The target was a Roadblock/LAMTOR2 domain-containing protein: MNPQILSSSLAALRHTGSVFGVLLTKGREVLHQDTALPDDRLAELVANLDDIAYYFEQEKRRPDQISFGYDGGNLLLFLRGDLRLLLLHHQVDEVDDLAAAATGFLKDHAMSALVEQWALERSSA

The starting binder was a 118-residue nanobody: QVKLEESGGGLVQAGGSLRLSCAASGSISSINYMGWFRQAPGKEREFVADIFRSLNMKYYADSVKGRFTIYRDNYKNTVYLQMNSLKPEDTAVYYCNASGRYFIERYWGQGTQVTVSS

Computed backbone of the complex, before any changes:
Amino acid sequence: MNPQILSSSLAALRHTGSVFGVLLTKGREVLHQDTALPDDRLAELVANLDDIAYYFEQEKRRPDQISFGYDGGNLLLFLRGDLRLLLLHHQVDEVDDLAAAATGFLKDHAMSALVEQWALERSSA
Amino acid sequence: QVKLEESGGGLVQAGGSLRLSCAASGSISSINYMGWFRQAPGKEREFVADIFRSLNMKYYADSVKGRFTIYRDNYKNTVYLQMNSLKPEDTAVYYCNASGRYFIERYWGQGTQVTVSS
């Protein structure tokens, strides 16, 4: 897997529609972030994503995607096992287009290579 | 050890507004989210709105989007539900809910009646 292709795919998501932020995590591990959130706000969000994913699984509302509003805009969350992809965006009516782009990204085998690459880099540190 | 005290329910005519309040006290630092559920007679309890600690993220049931607003006053540890453009089908007992991590520590208020007359 070419890390450049994965970086390009994340950049493409960042420039889709009104997206102004992208966050990719595996559990609480940040694999990629391109957000304007202050570090403490980002850390709090990452820490709560597991609880949010668990909540929706236990409530049997188990959506593959969830839309939230907040003061900065809208947050669209995609759940795939312990992998979380978040898109921060402004225009609520673009959710279907964003979901199509995000689903395409998540189906790419480069996701597995990205996760392995990040794990190796953290182990060597 | 979290206590929830609800207020603001009552009788209102269709098209009117009410604001529900839920004040949390006790071991509130463990709470990750607060929200509202409702139950009409003969129906299952249904979700209305959530507000999460992180970014004050808000999530609404489709039936209330655009009419109801959930928000939090962090200073008072109080969550509000502003209900506008009320309809007779909004008539229910409204329950405040708070939860900690993994929703293991779940706390419920006693409920407050909202009655919307036509």
């Amino acid at each position: 897997m070419n890390p450049q292709i994965l970086s390009s795919s994340l950049a493409a998501l960042r420039h889709t529609g009104s997206v102004f932020g992208v966050l990719l995590t595996k559990g609480r591990e940040v694999l990629h972030q391109d957000t304007a959130l202050p570090d403490d706000r980002l850390a709090e969000l990452v820490a709560n994503l597991d609880d949010i994913a668990y909540y929706f699984e236990q409530e049997k509302r188990r959506p593959d995607q969830i839309s939230f509003g907040y003061d900065g805009g809208n947050l669209l969350l995609f759940l795939r096992g312990d992998l979380r992809l978040l898109l921060l965006h402004h225009q609520v009516d673009e959710v279907d287009d964003l979901a199509a782009a995000a689903t395409g990204f998540l189906k790419d085998h480069a996701m597995s290579a990205l996760v392995e690459q990040w794990a190796l880099e953290r182990s060597s540190a | 050890q979290v206590k929830l005290e609800e207020s603001g329910g009552g009788l209102v005519q269709a098209g009117g507004s009410l604001r529900l309040s839920c004040a949390a006290s006790g071991s509130i630092s463990s709470i990750n989210y607060m929200g509202w559920f409702r139950q009409a007679p003969g129906k299952e309890r249904e979700f209305v709105a959530d507000i999460f600690r992180s970014l004050n993220m808000k999530y609404y049931a489709d039936s209330v989007k655009g009419r109801f607003t959930i928000y939090r006053d962090n200073y008072k540890n109080t969550v509000y539900l502003q209900m506008n453009s009320l309809k007779p089908e909004d008539t229910a007992v409204y329950y405040c809910n708070a939860s900690g991590r993994y929703f293991i520590e779940r706390y419920w208020g006693q409920g407050t009646q909202v009655t919307v007359s036509s």

The site on the target spanned a helical stretch from Arg41 to Glu59, strand residues Ile66 to Gly69 and Leu75, and loop residues Leu37, Arg61 and Tyr70. Numbering ran sequentially along each chain, without an antibody scheme. All structures and binding outcomes were computed predictions, with no experiment behind them.

Design 1 introduced p.Ser54Lys and p.Leu55Asp in the binder's CDR2 loop and p.Tyr102Asn in CDR3. The old residues had no assignable contacts, since the starting nanobody could not be placed reliably on the target. Predicted affinity decreased. The variant's placement was also uncertain, leaving the loss unexplained.

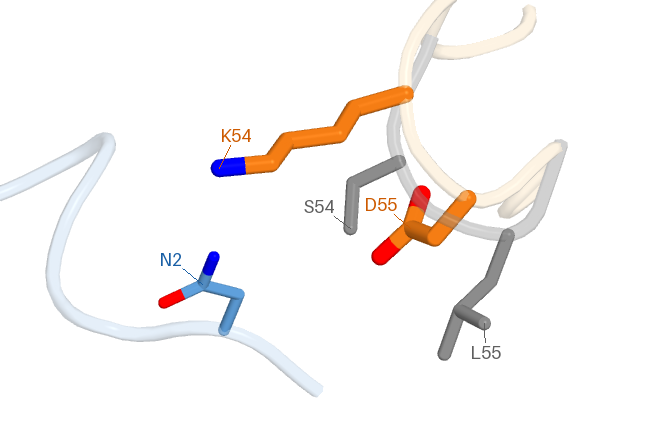
Replacements p.Leu55Asp and p.Ser54Lys with target Asn2, the old binder laid onto the new pose, with old side chains gray, new ones orange and target residues blue. Dashes in these pictures mark polar contacts in a single prediction; the text goes by what most predictions agree on, which may be fewer bonds.

Design 2 returned to the start with p.Tyr33Ala in CDR1 and p.Phe52Tyr and p.Lys58Thr in CDR2, again at positions without defined contacts. A large predicted gain made it the running best. Tyr52 lay against target Ile52 and Phe68, while Ala33 had no consistent partner. Thr58 hydrogen-bonded to the backbone of target Gly69 through both its backbone and its side chain. A short hydroxyl-bearing residue plausibly suited that strand better than lysine, although no replacement was isolated.

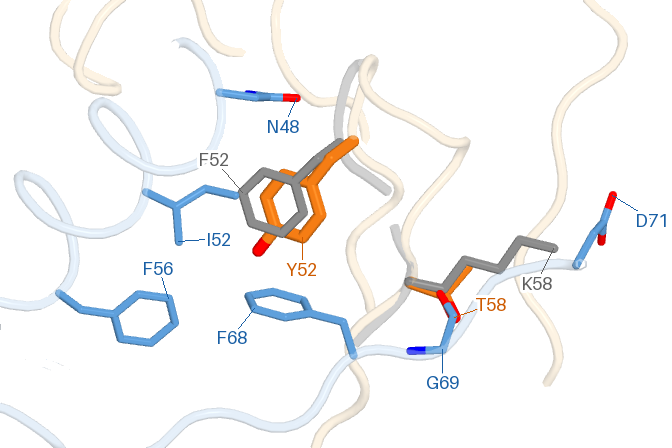
Replacements p.Phe52Tyr and p.Lys58Thr with target Ile52, Phe68 and Gly69.

Design 3 added p.Tyr52Met and p.Tyr59Leu to design 2. Both CDR2 rings had rested on target Phe68, with Tyr52 also reaching Ile52, and Tyr59 reaching Phe56 and Ile66. Predicted affinity decreased sharply. No reliable binding mode remained, perhaps because aliphatic side chains covered this hydrophobic patch less well than flat rings.

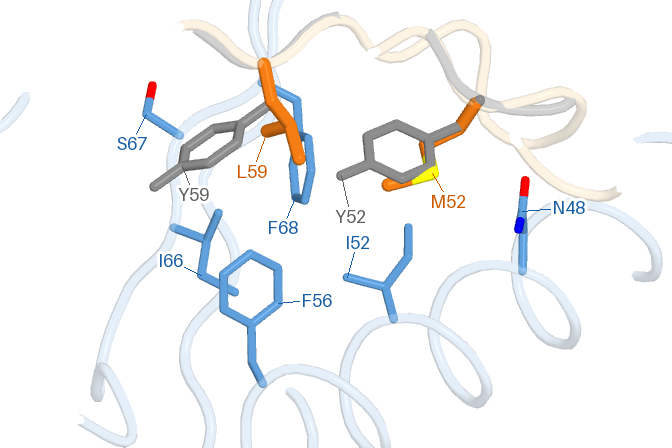
Replacements p.Tyr59Leu and p.Tyr52Met overlaid on the earlier pose, with target Ile52, Phe56, Ile66 and Phe68.

Design 4 paired p.Arg53Thr with p.Thr58Leu. Arg53 had contacted target Glu44 and made a backbone hydrogen bond to Asn48, while Thr58 had bonded to target Gly69. The result was a large predicted loss, with no dependable pose. Leucine could not supply threonine's side-chain hydrogen bond, which may have contributed.

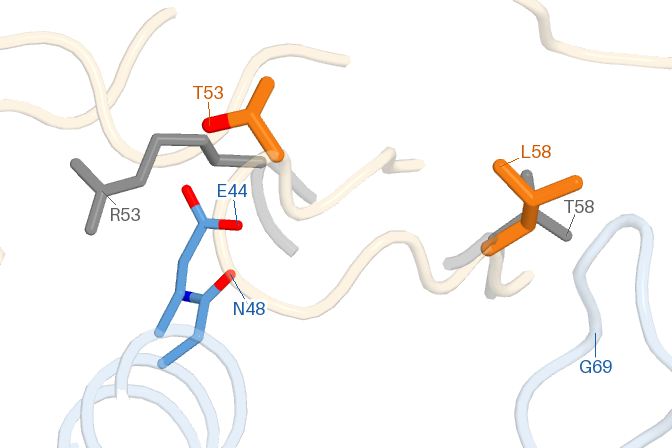
Replacements p.Thr58Leu and p.Arg53Thr overlaid on the earlier pose, with target Glu44, Asn48 and Gly69.

Design 5 carried p.Met57Ile and p.Tyr102His. Met57 of CDR2 had nestled among target Leu45, Phe68 and Leu75. Tyr102 had touched target Asp50, Asp51 and Tyr54, hydrogen-bonding to the first. Predicted affinity decreased greatly, and the binder's position became uncertain. Branched isoleucine possibly fitted between helix and strands less easily than flexible methionine.

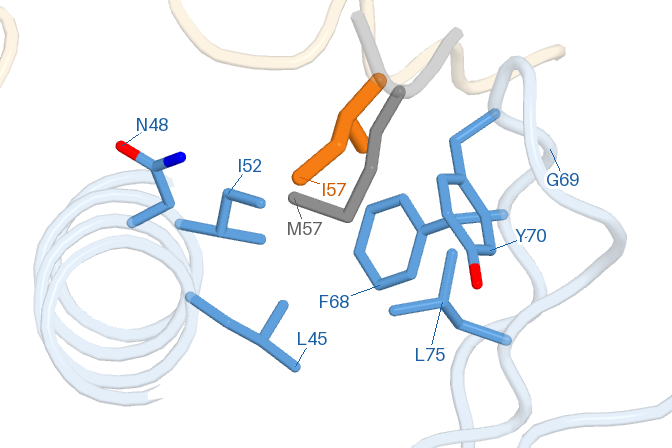
Replacement p.Met57Ile with target Leu45, Phe68 and Leu75.

Design 6 combined p.Tyr52Phe, p.Ser54Asn and p.Tyr102Phe. Ser54 had sat against target Glu44, Leu45 and Asn48, hydrogen-bonding to the Leu45 backbone and, through its own backbone, to Asn48. Tyr52 had met the hydrophobic patch, and Tyr102 had bonded to target Asp50. A large predicted loss followed, without a trustworthy pose. Disturbed hydrogen bonding at binder positions 54 and 102 was one possible cause.

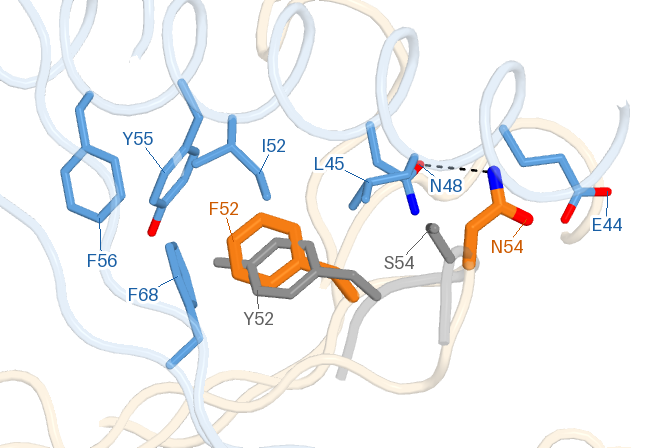
Replacements p.Ser54Asn and p.Tyr52Phe with target Leu45, Asn48, Ile52 and Phe68.

In design 7, p.Arg53Lys and p.Tyr59Phe altered the residue beside target Glu44 and Asn48 and the ring on target Phe56, Ile66 and Phe68. Predicted affinity decreased steeply. The complex was too uncertain to explain why, but preserving charge and aromaticity had evidently not been enough.

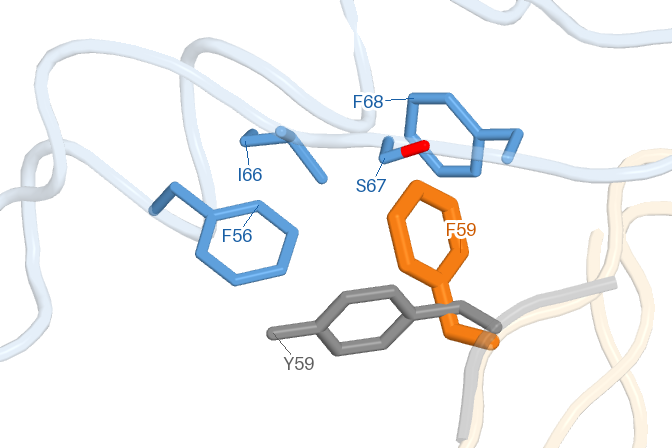
Replacement p.Tyr59Phe overlaid on the earlier pose, with target Phe56, Ile66 and Phe68.

Design 8 made the neighboring replacements p.Ser54Gly and p.Leu55Tyr. Ser54 had bonded to the target helix, and Leu55 had leaned on target Leu45 and Tyr70. The predicted loss was large, and no clear binding mode emerged. Glycine may have loosened the loop, or tyrosine may have needed more room than leucine.

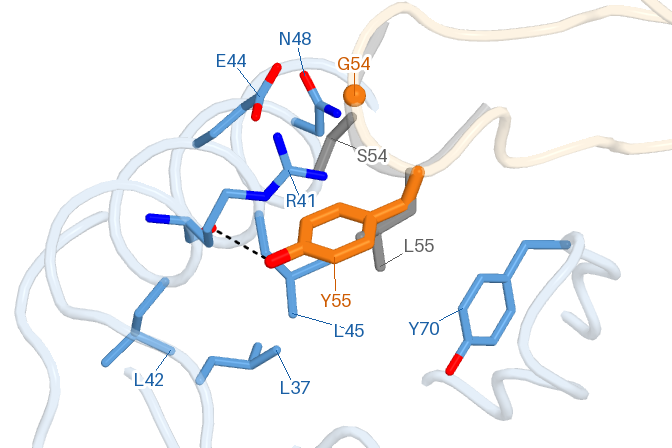
Replacements p.Leu55Tyr and p.Ser54Gly with target Leu37, Leu45, Asn48 and Tyr70.

Design 9 brought together p.Asn56Arg, p.Tyr59Trp and p.Arg106Ser. Asn56 had only grazed target Gly69 and Tyr70, and Arg106 of CDR3 had brushed target Tyr55, whereas Tyr59 had sat on the hydrophobic patch. Predicted affinity decreased markedly, and new contacts could not be assigned. Alongside the leucine and phenylalanine variants, this suggested a specific fit for tyrosine at binder position 59.

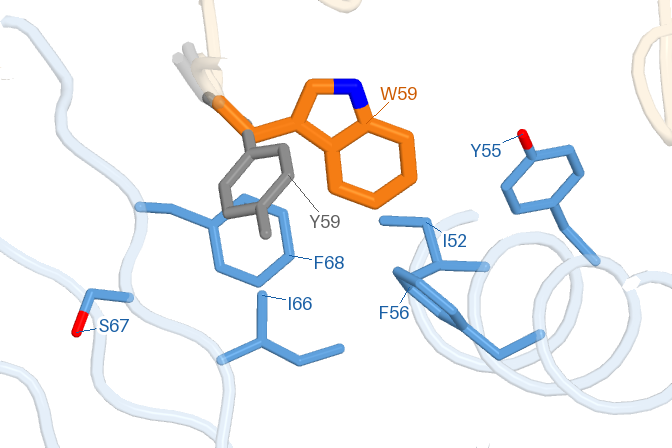
Replacement p.Tyr59Trp with target Phe56, Ile66 and Phe68.

Design 10 contained p.Asn32Lys, p.Tyr52Thr and p.Ser54Leu. Asn32 of CDR1 had hydrogen-bonded to target Asp51, Tyr52 had covered target Ile52 and Phe68, and Ser54 had bonded to target Leu45 and Asn48. It gave a large predicted loss and no settled pose. Threonine was probably too small to stand in for a ring, and leucine lacked serine's hydroxyl.

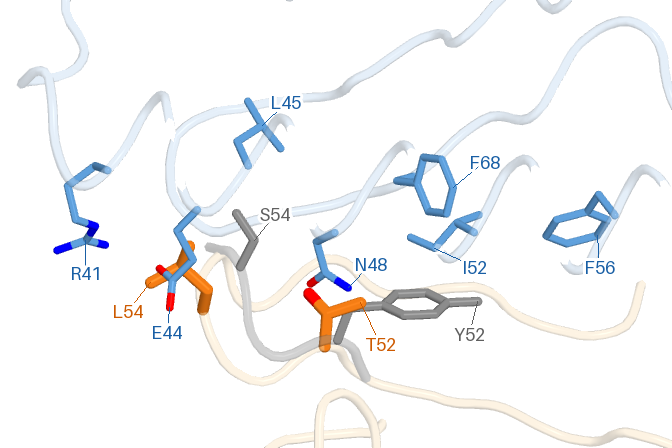
Replacements p.Ser54Leu and p.Tyr52Thr overlaid on the earlier pose, with target Leu45, Asn48, Ile52 and Phe68.

Design 11 introduced p.Ser54His, p.Thr58Tyr and p.Phe103Arg. Ser54 and Thr58 had bonded to the target's helix and strand, respectively, and Phe103 of CDR3 had lain across target Asp51, Ile52 and Tyr55. Predicted affinity decreased. His54 touched only target Glu44, and Arg103 only target Tyr55. Tyr58 rested on target Gly69 and Tyr70, keeping the backbone pairing but losing the side-chain bond. Binder Arg101 gained contacts with target Asn48 and Asp51, while binder Tyr52 left target Phe68. Thinner hydrophobic packing and lost CDR2 hydrogen bonds likely outweighed the additions.

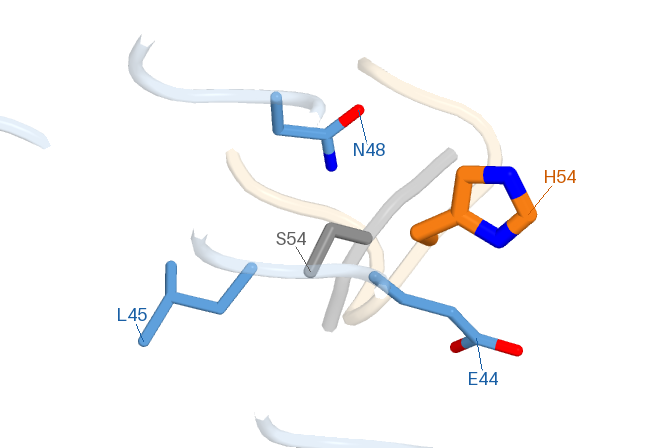
Replacement p.Ser54His with target Glu44, Leu45 and Asn48.

Design 12 applied p.Arg53Ser, p.Ser54Pro and p.Phe103Tyr to residues that had lined the target helix from Glu44 to Tyr55. A large predicted loss resulted, and the binder could not be placed with confidence. Proline, lacking both a hydroxyl and a backbone NH, may have disrupted CDR2's bonding to the helix.

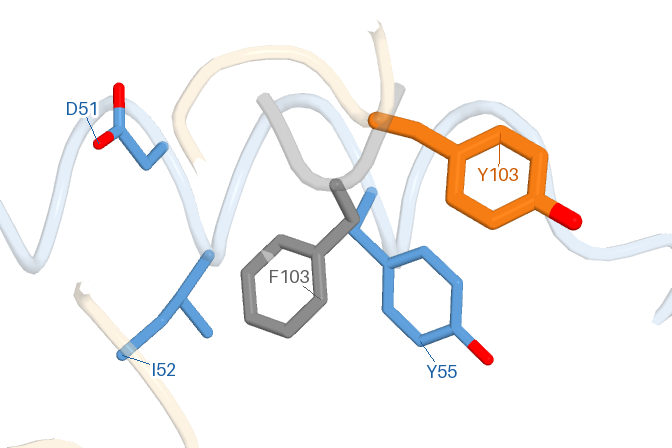
Replacement p.Phe103Tyr overlaid on the earlier pose, with target Asp51, Ile52 and Tyr55.

Design 13 paired p.Ala33Arg with p.Tyr52Phe. Ala33 had lacked a steady partner, and Tyr52 had touched target Ile52 and Phe68. Predicted affinity increased, and this design succeeded design 2 as the running best. Arg33 lay against target Tyr55, and Phe52 added target Tyr55 and Phe56 to the earlier contacts. Binder Asp50 now touched and hydrogen-bonded to target Tyr55 and formed a salt bridge with target Arg61. Binder Asn32 and Arg53 lost their hydrogen bonds to the helix, but closer enclosure of target Tyr55 probably more than compensated. Since p.Tyr52Phe had also appeared in design 6, it was no guarantee of a predicted gain, and the credit belonged to the pair.

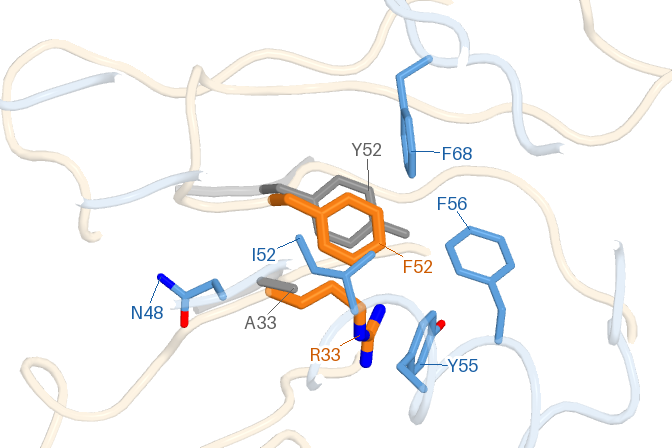
Replacements p.Tyr52Phe and p.Ala33Arg with target Ile52, Tyr55, Phe56 and Phe68.

Design 14 added p.Arg33Ser, p.Leu55Ile and p.Tyr102Trp to design 13. There, Arg33 had met target Tyr55, Leu55 had met target Leu37, Arg41 and Tyr70, and Tyr102 had met target Asp51. Predicted affinity decreased sharply, leaving no credible pose. Serine was probably too short to reach target Tyr55, though either of the other shape changes could also have mattered.

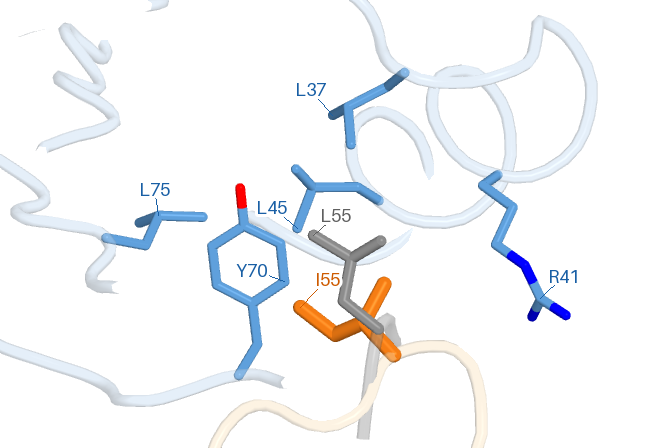
Replacement p.Leu55Ile overlaid on the earlier pose, with target Leu37, Arg41 and Tyr70.

Design 15 comprised p.Phe52Met, p.Ser54Tyr and p.Ser99Trp. Phe52 had occupied the hydrophobic patch, Ser54 had touched target Leu45, and Ser99 of CDR3 had skimmed target Tyr55. The outcome was a large predicted loss with an unresolved binding mode. Removing a central ring while putting bulky ones in place of serines plausibly spoiled the fit.

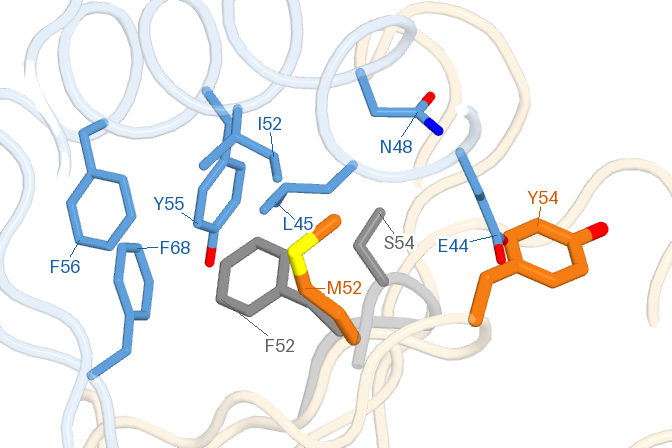
Replacements p.Phe52Met and p.Ser54Tyr overlaid on the earlier pose, with target Leu45, Ile52, Tyr55 and Phe68.

Design 16 carried p.Ser54Gly, p.Tyr102Phe and p.Arg106Pro. Ser54 and Tyr102 had contacted target Leu45 and Asp51, respectively, while Arg106 had rested on target Tyr55 and formed a salt bridge with Glu59. Predicted affinity decreased. Gly54 only brushed the helix, Phe102 shifted to target Tyr54, and Pro106 had no stable contact. Binder Asn32 regained its bond to target Asp51, but binder Asp50 lost its bridge to target Arg61, and binder Arg101 approached the like-charged target Arg28. Poorer charge pairing was a likely cause.

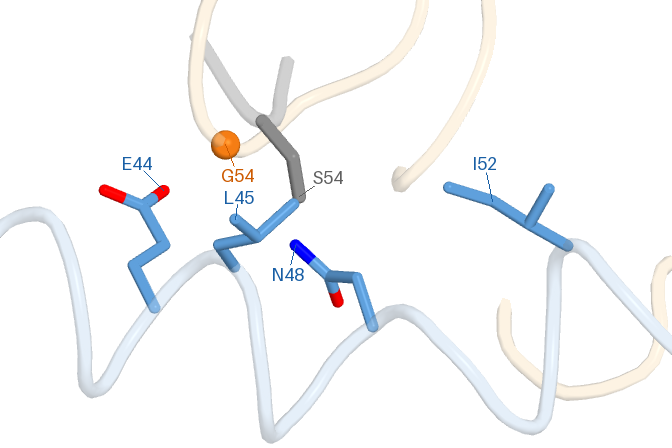
Replacement p.Ser54Gly with target Glu44, Leu45 and Asn48.

Design 17 combined p.Arg53Lys, p.Tyr59Ser and p.Arg106Gln. The arginines had formed salt bridges with target Glu44 and Glu59, respectively, and Tyr59 had covered target Phe56, Ile66 and Phe68. The predicted loss was large. All three new residues made only glancing contact, and target Tyr55 lost its packing with binder Arg33 and its hydrogen bond with binder Asp50. Losing the ring and both bridges probably loosened the wider interface.

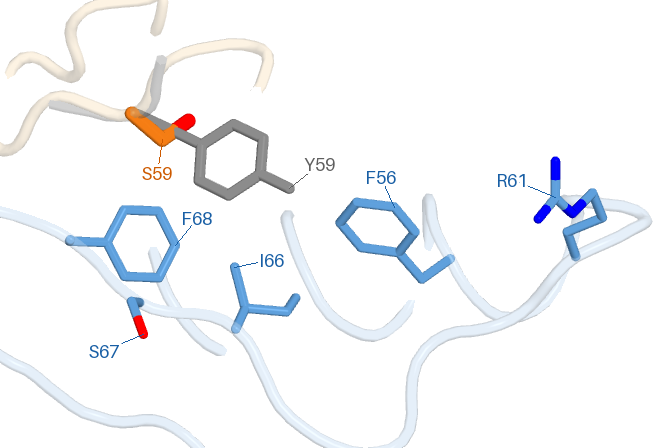
Replacement p.Tyr59Ser with target Phe56, Ile66, Ser67 and Phe68.

The best overall was design 13: QVKLEESGGGLVQAGGSLRLSCAASGSISSINRMGWFRQAPGKEREFVADIFRSLNMTYYADSVKGRFTIYRDNYKNTVYLQMNSLKPEDTAVYYCNASGRYFIERYWGQGTQVTVSS

It differed from the start only by p.Tyr33Arg and p.Lys58Thr, since position 52 had returned to phenylalanine. Its predicted gain over the start was large, and its interface was modelled with moderate confidence.

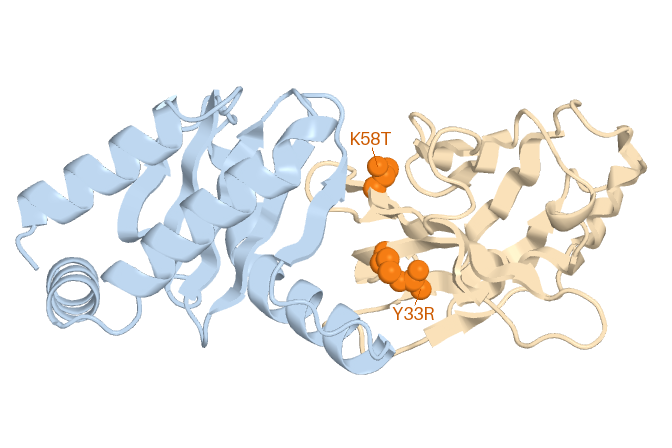
The whole final complex, with the target pale blue, the binder pale orange and side chains that differ from the start as orange spheres.

The predictions favored a binder whose CDR2 covered the hydrophobic surface between the target's helix and strands. That meant aromatic Phe52 and Tyr59 around target Phe56 and Phe68, flexible Met57 against target Leu45 and Leu75, and aliphatic Leu55 beside target Leu37 and Tyr70. Small hydroxyl-bearing residues completed the fit, with Ser54 against the helix and Thr58 bonded to target Gly69.

Around this core, they favored enclosing target Tyr55 with binder Arg33, Asp50, Phe103 and Arg106, and setting the rings of binder Tyr102 and framework Phe47 against target Asp51 and Arg61, respectively. Opposite charges paired binder Arg53 with target Glu44, binder Arg106 with target Glu59, and binder Asp50 with target Arg61.

They disfavored designs that removed the ring at binder position 52, gave up those salt bridges, or replaced Ser54, Thr58, Tyr59 or Tyr102, in several cases even conservatively. Because every design changed several residues at once, these preferences remained inferences about individual positions.